# Side-chain substitutions in a minibinder against a bacterial SWIM-type domain protein

The target is a bacterial SWIM-type domain-containing protein, possibly just one domain of it. Its binding site is mostly helical, with neighboring strands and loops, and mixes nonpolar patches with charged side chains.

Target sequence: MDQDALRKFYRDMNERYCLFEKGVLSGQCSCSQSEKFYLAEREGVHCRSARGQHLCETLLTLLRQQARFTLKYANQTSALPHAKAMRIQIGGLQGLFMLLNAGEELPAVVQDVYALLESAVNTFESLDQLPFQEIIKQVAAYKGRNRRSGS

Starting binder, 67 residues in four helices: SEKLDMAKTMYRLIVKEYGGVKDKGMQDLLAEIGSYDLNNMDDVNKFFMSIFSFFELEDLLELLDAQ

Structure prediction before any mutation:
């Protein structure tokens, strides 16, 4: 009951909710299917595409599964849930970008998450066939913002 | 309602687990969700938006399961 209720509330909210909302709002990624909204004074991001939201949910589920082994070895980083979430989300998008755009520099903003995931599916036939070992390297390397030495 | 009750439960569990953590992002979240009136459905919806945006669902389910 309790877990089922929480899962239901999550699904109800995420029927239209962008799974990369923090990345979009912080300017670390963008999406052609995103729609910003305000509820009271809070800015949020909806998704216009049921297919796009499903692709994003699938990608993040797989990234969490794959990253679990890597993050266990680095568990002494004391990563809080929100820092872990950003590492998985943005590091995952960066890893996917580099995979599909070999030789290109990693951009400051991963543009159009929907187009990126469509390209991933077109290249690999499905998201579960992505070479996650390469993507997870970028998840592990994620810094959030430019690091300053020794500070 | 069930949603209000769940919001109150999740708030209690999050504060119990993370209330002493010094991380600024966590402190900002705790201040934000602590400002909500969880007897008000609009605030309950804001509460869930905030925690689902901040946490992974699996982390929240683990808190609930450890209860």
């Amino acid at each position: 009951m309790d877990q089922d209720a929480l899962r239901k509330f999550y699904r109800d909210m995420n029927e239209r909710y962008c799974l990369f909302e923090k990345g979009v709002l912080s300017g670390q990624c963008s999406c052609s299917q995103s729609e910003k909204f305000y509820l009271a004074e809070r800015e949020g991001v909806h998704c216009r595409s049921a297919r796009g939201q499903h692709l994003c949910e699938t990608l993040l589920t797989l990234l969490r599964q794959q990253a679990r082994f890597t993050l266990k070895y680095a568990n002494q980083t004391s990563a809080l849930p929100h820092a872990k979430a950003m590492r998985i989300q943005i590091g995952g998008l960066q890893g996917l970008f580099m995979l599909l755009n070999a030789g290109e520099e990693l951009p400051a903003v991963v543009q159009d998450v929907y187009a990126l995931l469509e390209s991933a599916v077109n290249t690999f036939e499905s998201l579960d066939q992505l070479p996650f070992q390469e993507i997870i390297k970028q998840v592990a390397a994620y810094k959030g913002r430019n690091r300053r030495s020794g500070s | 309602s069930e949603k209000l009750d769940m919001a109150k439960t999740m708030y209690r569990l999050i504060v119990k687990e993370y209330g002493g953590v010094k991380d600024k992002g966590m402190q900002d979240l705790l201040a934000e969700i602590g400002s909500y009136d969880l007897n008000n459905m609009d605030d309950v919806n804001k509460f869930f938006m905030s925690i689902f945006s901040f946490f992974e669902l699996e982390d929240l389910l683990e808190l609930l399961d450890a209860q």

Every structure and binding effect described here is a computational prediction, not a measurement. All substitutions are in the binder. Each variant is built on and compared with the baseline, the best design so far.

## D23G and E32Q

The binder's loop residue D23 rests against target L80, while E32 in helix 2 has no stable partner. For predicted binding, D23G with E32Q is harmful. No reliable bound arrangement emerges, so the cause is unclear and the baseline stands.

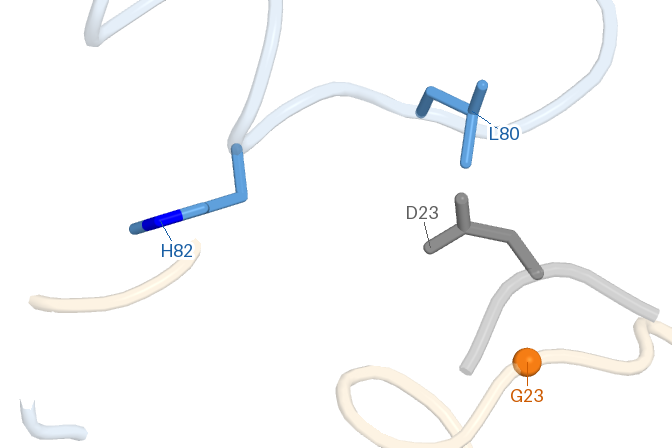
D23G near target L80 and H82, with the old side chain gray, the new one orange and target residues blue. Each close-up shows one of several predicted models, with close polar atoms joined by dashes; the description keeps to bonds found in a majority of the models.

## F48M and L61A

F48 in helix 3 lies against target F9 and M13, and L61 in helix 4 against target Q3, L6 and R7. Modeling suggests that, with F48M and L61A, the binder gains affinity.

M48 keeps both partners. A61 touches only target Q3, hydrogen bonding through its backbone, and binder E58 gains a salt bridge to target R7. A smaller residue may let helix 4 settle better, though neither substitution is tested alone. Both enter the baseline.

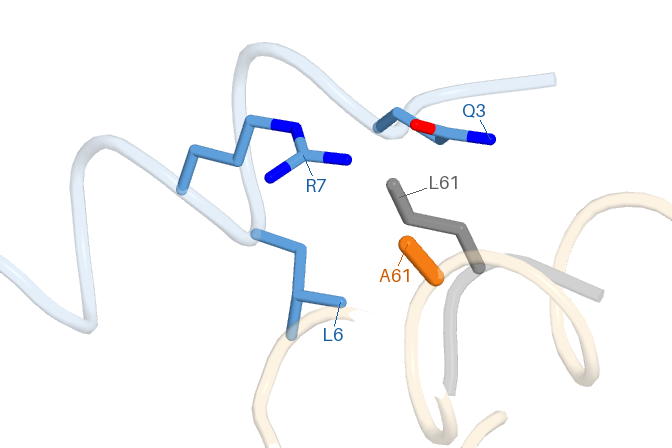
L61A beside target Q3, L6 and R7.

## M49Y

M49 in helix 3 contacts target M13 and L39. Predicted binding after M49Y remains comparable. The ring additionally reaches target F37 and R42, but binder D59 loses its salt bridge to target R64, possibly offsetting the gain. The baseline keeps methionine.

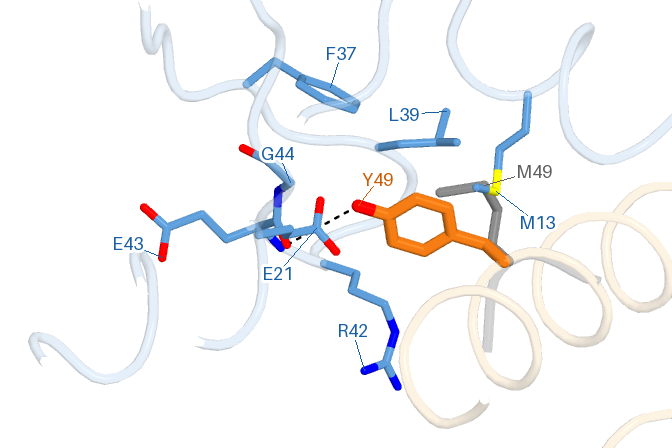
M49Y among target M13, F37, L39 and R42.

## E62V and L64M

In helix 4, E62 forms a salt bridge with target R68, and L64 touches target D2 and L6. For predicted binding, E62V with L64M is very harmful, leaving no dependable docking. Valine cannot pair with arginine, which may matter, but methionine could also contribute. Neither is kept.

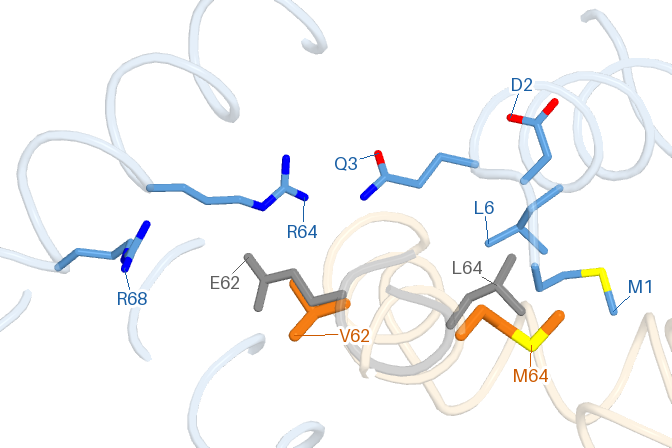
L64M and E62V near target D2, L6, R64 and R68.

## K3L and D23H

K3 in helix 1 lies against target F9. Binder D23 touches target L80 and hydrogen bonds to target H82. Modeling suggests that, with K3L and D23H, the binder loses much affinity. Both substitutions remove a charge, but without a trustworthy complex the cause remains open. The baseline is unchanged.

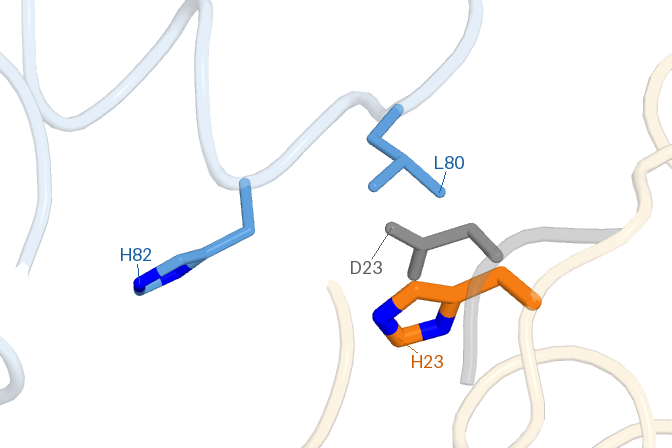
D23H beside target L80 and H82.

## E32N and L57K

In this baseline E32 forms a salt bridge with target R42, and L57 in helix 4 sits against target L6 and Y10. Predicted binding after E32N and L57K deteriorates sharply.

N32 only grazes target R42, and K57 leaves its nonpolar patch to hydrogen bond with target Y17. Binder E58 also loses its bridge to target R7. Lost charge pairing and lost hydrophobic packing probably both count, and the pair is discarded.

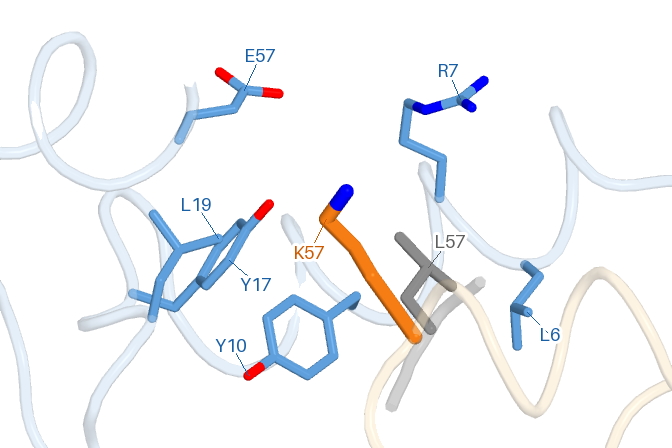
L57K near target L6, Y10 and Y17.

## F54Q and A61S

F54 in helix 3 touches target H82, and A61 meets target Q3. For predicted binding, F54Q with A61S is inconsequential. Q54 makes only glancing contacts, while S61 adds a hydrogen bond to target Q3. Either both are tolerated or their effects cancel. The baseline stays.

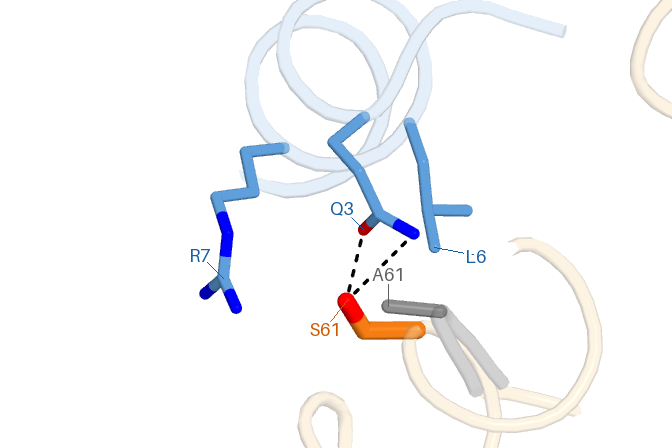
A61S beside target Q3, L6 and R7.

## L57I and A61L

L57 contacts target L6 and Y10, and A61 contacts target Q3. Modeling suggests that, with L57I and A61L, the binder loses affinity.

I57 keeps the same partners. L61 regains target L6 and R7, while binder M48 loses target M13. The larger residue at 61 may shift the docking, although the pair does not isolate it. This variant is set aside.

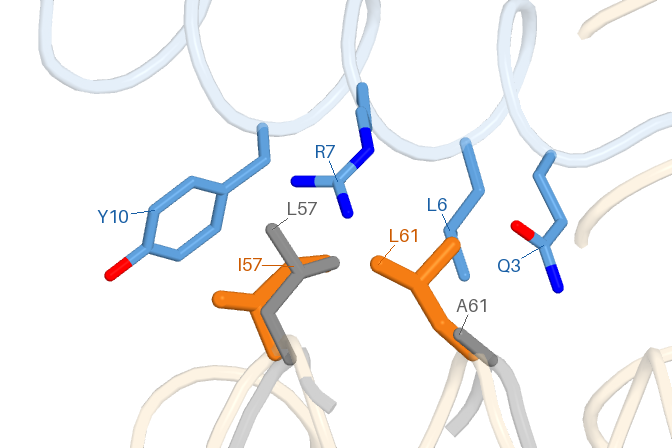
A61L and L57I against target Q3, L6, R7 and Y10.

## K3D, D23S and F55Q

K3 touches target F9, D23 meets target L80 and H82, and the loop residue F55 covers target P81. Predicted binding after K3D, D23S and F55Q deteriorates greatly, with no convincing complex. Aromatic rings stack well on proline, so losing F55 is one plausible cause among three. None is retained.

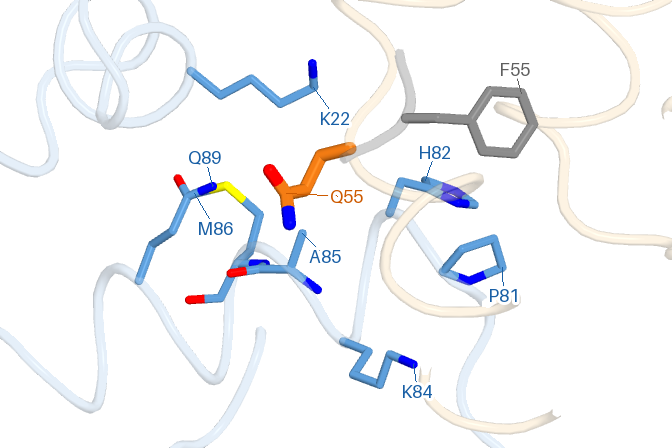
F55Q near target P81, H82 and A85, with the variant overlaid on the earlier design's pose.

## G25E, N45H and S50T

G25 in helix 2 has no lasting target contact. In helix 3, N45 brushes target M13 and S50 hydrogen bonds to target R42. For predicted binding, the combination of G25E, N45H and S50T is beneficial.

E25 reaches target H82, and the H45 ring lies against target F9 and M13. T50 preserves the hydrogen bond and adds packing against target R42. Each plausibly contributes some contact surface, and all three join the baseline.

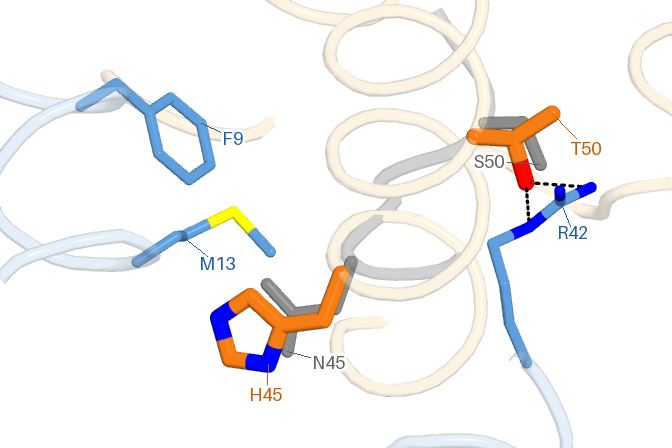
S50T and N45H with target F9, M13 and R42.

## D59E and L64F

D59 in helix 4 forms salt bridges with target R64 and K84 and touches target P81. Binder L64 contacts target D2 and L6. Modeling suggests that, with D59E and L64F, the binder loses much affinity.

No reliable placement is found. Both residues grow, so crowding is conceivable, and conserving the charge at 59 is not enough to protect this variant. Both are dropped.

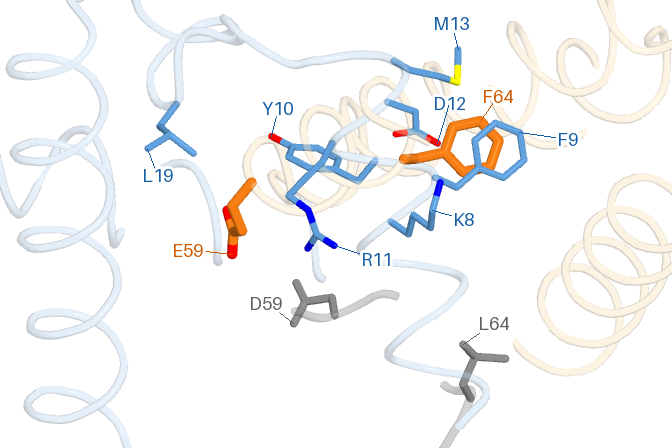
D59E and L64F, overlaid on the earlier design's pose, with target F9, Y10, M13 and L19.

## F54W

F54 touches target H82, and its backbone hydrogen bonds to target K22. Predicted binding after F54W deteriorates sharply. W54 still meets target H82, but the hydrogen bond disappears. Since an earlier variant tolerated glutamine here, the indole's bulk is a likelier problem than the absence of phenylalanine. F54 stays.

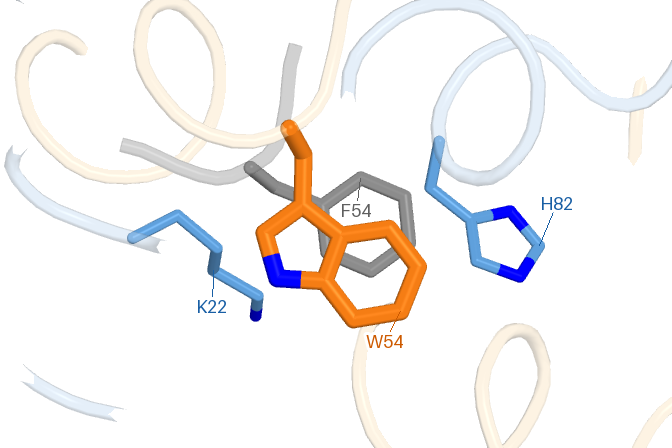
F54W beside target K22 and H82.

## M49W

M49 lies against target M13 and L39. For predicted binding, M49W is highly beneficial.

W49 keeps those partners, extends to target F37, R42 and G44, and hydrogen bonds to the target backbone at L39 and R42. The backbones of binder F52 and F55 also gain hydrogen bonds to target K22. Tyrosine reached much of this pocket without benefit, so the indole's larger surface and backbone bonding probably make the difference. W49 enters the baseline.

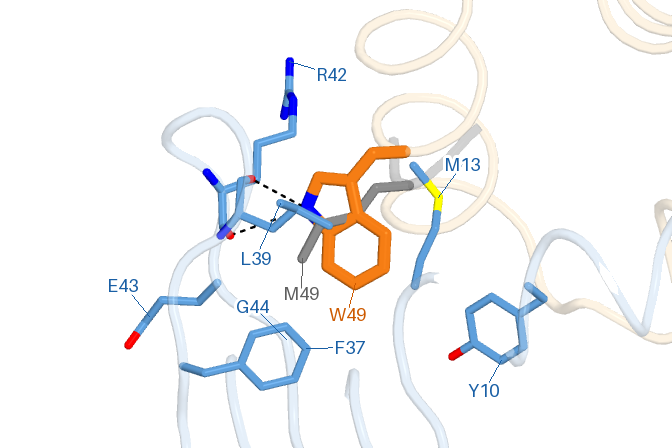
M49W among target Y10, M13, F37, L39, R42 and G44.

## D23E

D23 now touches only target L80. Modeling suggests that, with D23E, the binder retains its affinity. The longer acid keeps that contact, and binder V21 picks up target A79. Exact side-chain length seems unimportant here, and the baseline stands.

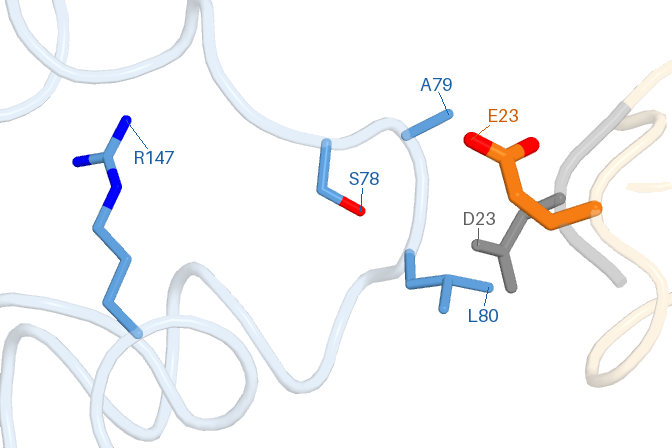
D23E near target A79 and L80.

## D23P

The baseline's D23 again rests on target L80. Predicted binding after D23P remains comparable. Proline preserves the contact, so charge appears unnecessary here in this baseline. The earlier losses involving position 23 may therefore reflect the accompanying substitutions, or the hydrogen bond to target H82 that some earlier baselines had. D23 is kept.

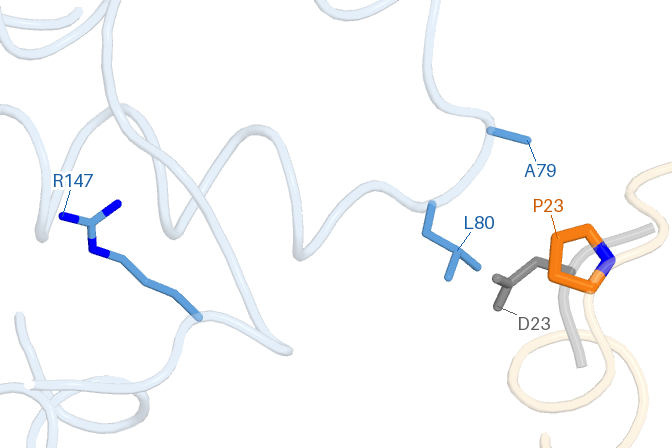
D23P near target A79 and L80.

## K3D, E25L and M26A

K3 contacts target F9. In helix 2, E25 now only skims target R147, and M26 lies against target P81. For predicted binding, the combination of K3D, E25L and M26A is very harmful.

D3 still touches target F9, but L25 and A26 hold no target contact, and binder D59 loses its bridge to target R64. Uncovering target P81 may be costly, as may placing an acid near target D12. None is carried forward.

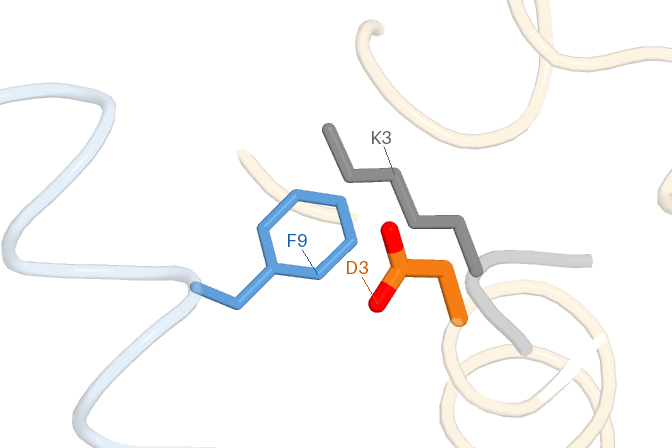
K3D beside target F9.

## L57I and E58A

L57 contacts target L6, Y10 and Y17. Binder E58 forms a salt bridge with target R7 and touches target R64. Modeling suggests that, with L57I and E58A, the binder gains affinity.

I57 adds target R7 to its partners, while A58 gives up the bridge but still touches target R64. Binder E56 switches its salt bridge from target K22 to R64, and binder E25 hydrogen bonds to target H82. Since I57 also appeared in a variant predicted to be weaker, the benefit may depend on A58 or on the surrounding residues. Both enter the baseline.

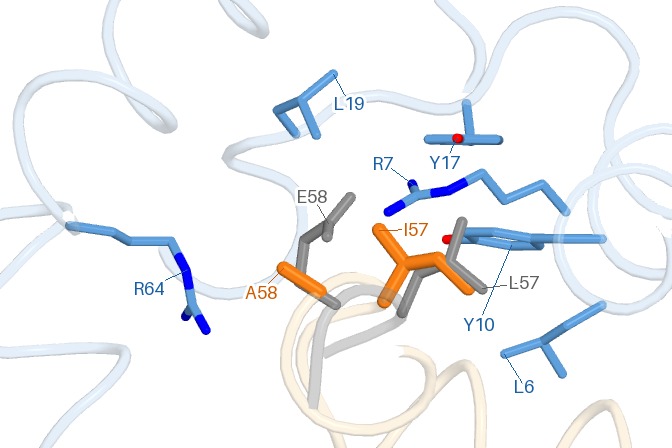
L57I and E58A among target L6, R7, Y10, Y17 and R64.

## E56Q

The loop residue E56 touches target L60, forms a salt bridge with target R64 and hydrogen bonds to target Q89. Predicted binding after E56Q remains comparable. Q56 keeps only the hydrogen bond, suggesting that this salt bridge is dispensable, perhaps because binder D59 and E62 also pair with target R64. The baseline keeps glutamate.

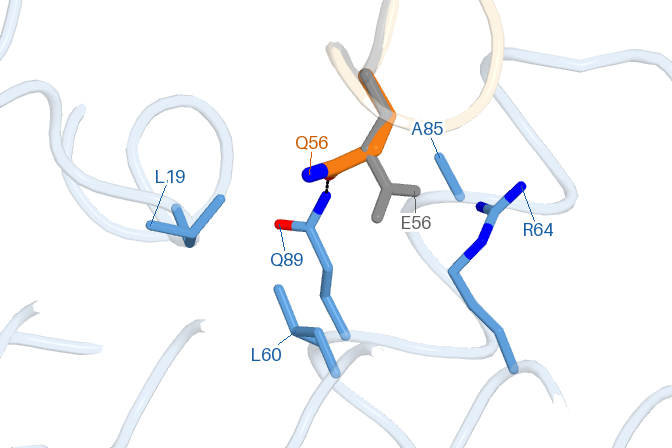
E56Q near target L60, R64 and Q89.

## The resulting design

The best design overall carries G25E, N45H, F48M, M49W, S50T, L57I, E58A and L61A. It is predicted to bind far better than the starting design, with a confidently modeled interface.

Final sequence: SEKLDMAKTMYRLIVKEYGGVKDKEMQDLLAEIGSYDLNNMDDVHKFMWTIFSFFEIADLAELLDAQ

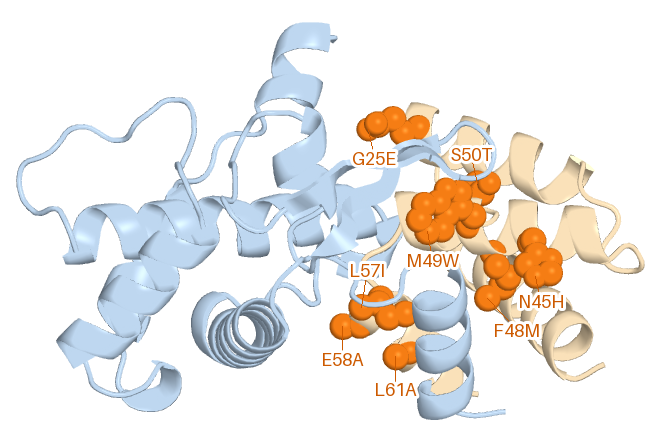
The final complex, with the target pale blue, the binder pale orange and side chains that differ from the start as orange spheres.

## What this target wants from a binder

The predictions most clearly favor tryptophan at binder position 49, filling the pocket around target M13, F37, L39 and R42 and hydrogen bonding to the target backbone. Beside it, they favor nonpolar coverage of target L6, F9, Y10 and M13 by binder M6, M48, F52 and I57, with H45 at the edge. Binder Y18, M26 and F55 cover a second patch at target P81.

Around these patches, the favored design sets binder E32 and T50 against target R42, and binder D59 and E62 against target R64, with E62 also reaching target R68. The salt bridges from binder positions 56 and 58 appear expendable. Small side chains seem to suit 58 and 61, and position 23 accepts glutamate or proline.

The predictions argue against tryptophan at binder position 54. Less certainly, because these were tested only in combinations, they also disfavor lysine at 57, leucine at 61, replacing K3 or L64, removing the acids at 32 or 62, lengthening D59, and stripping away the side chains that cover target P81.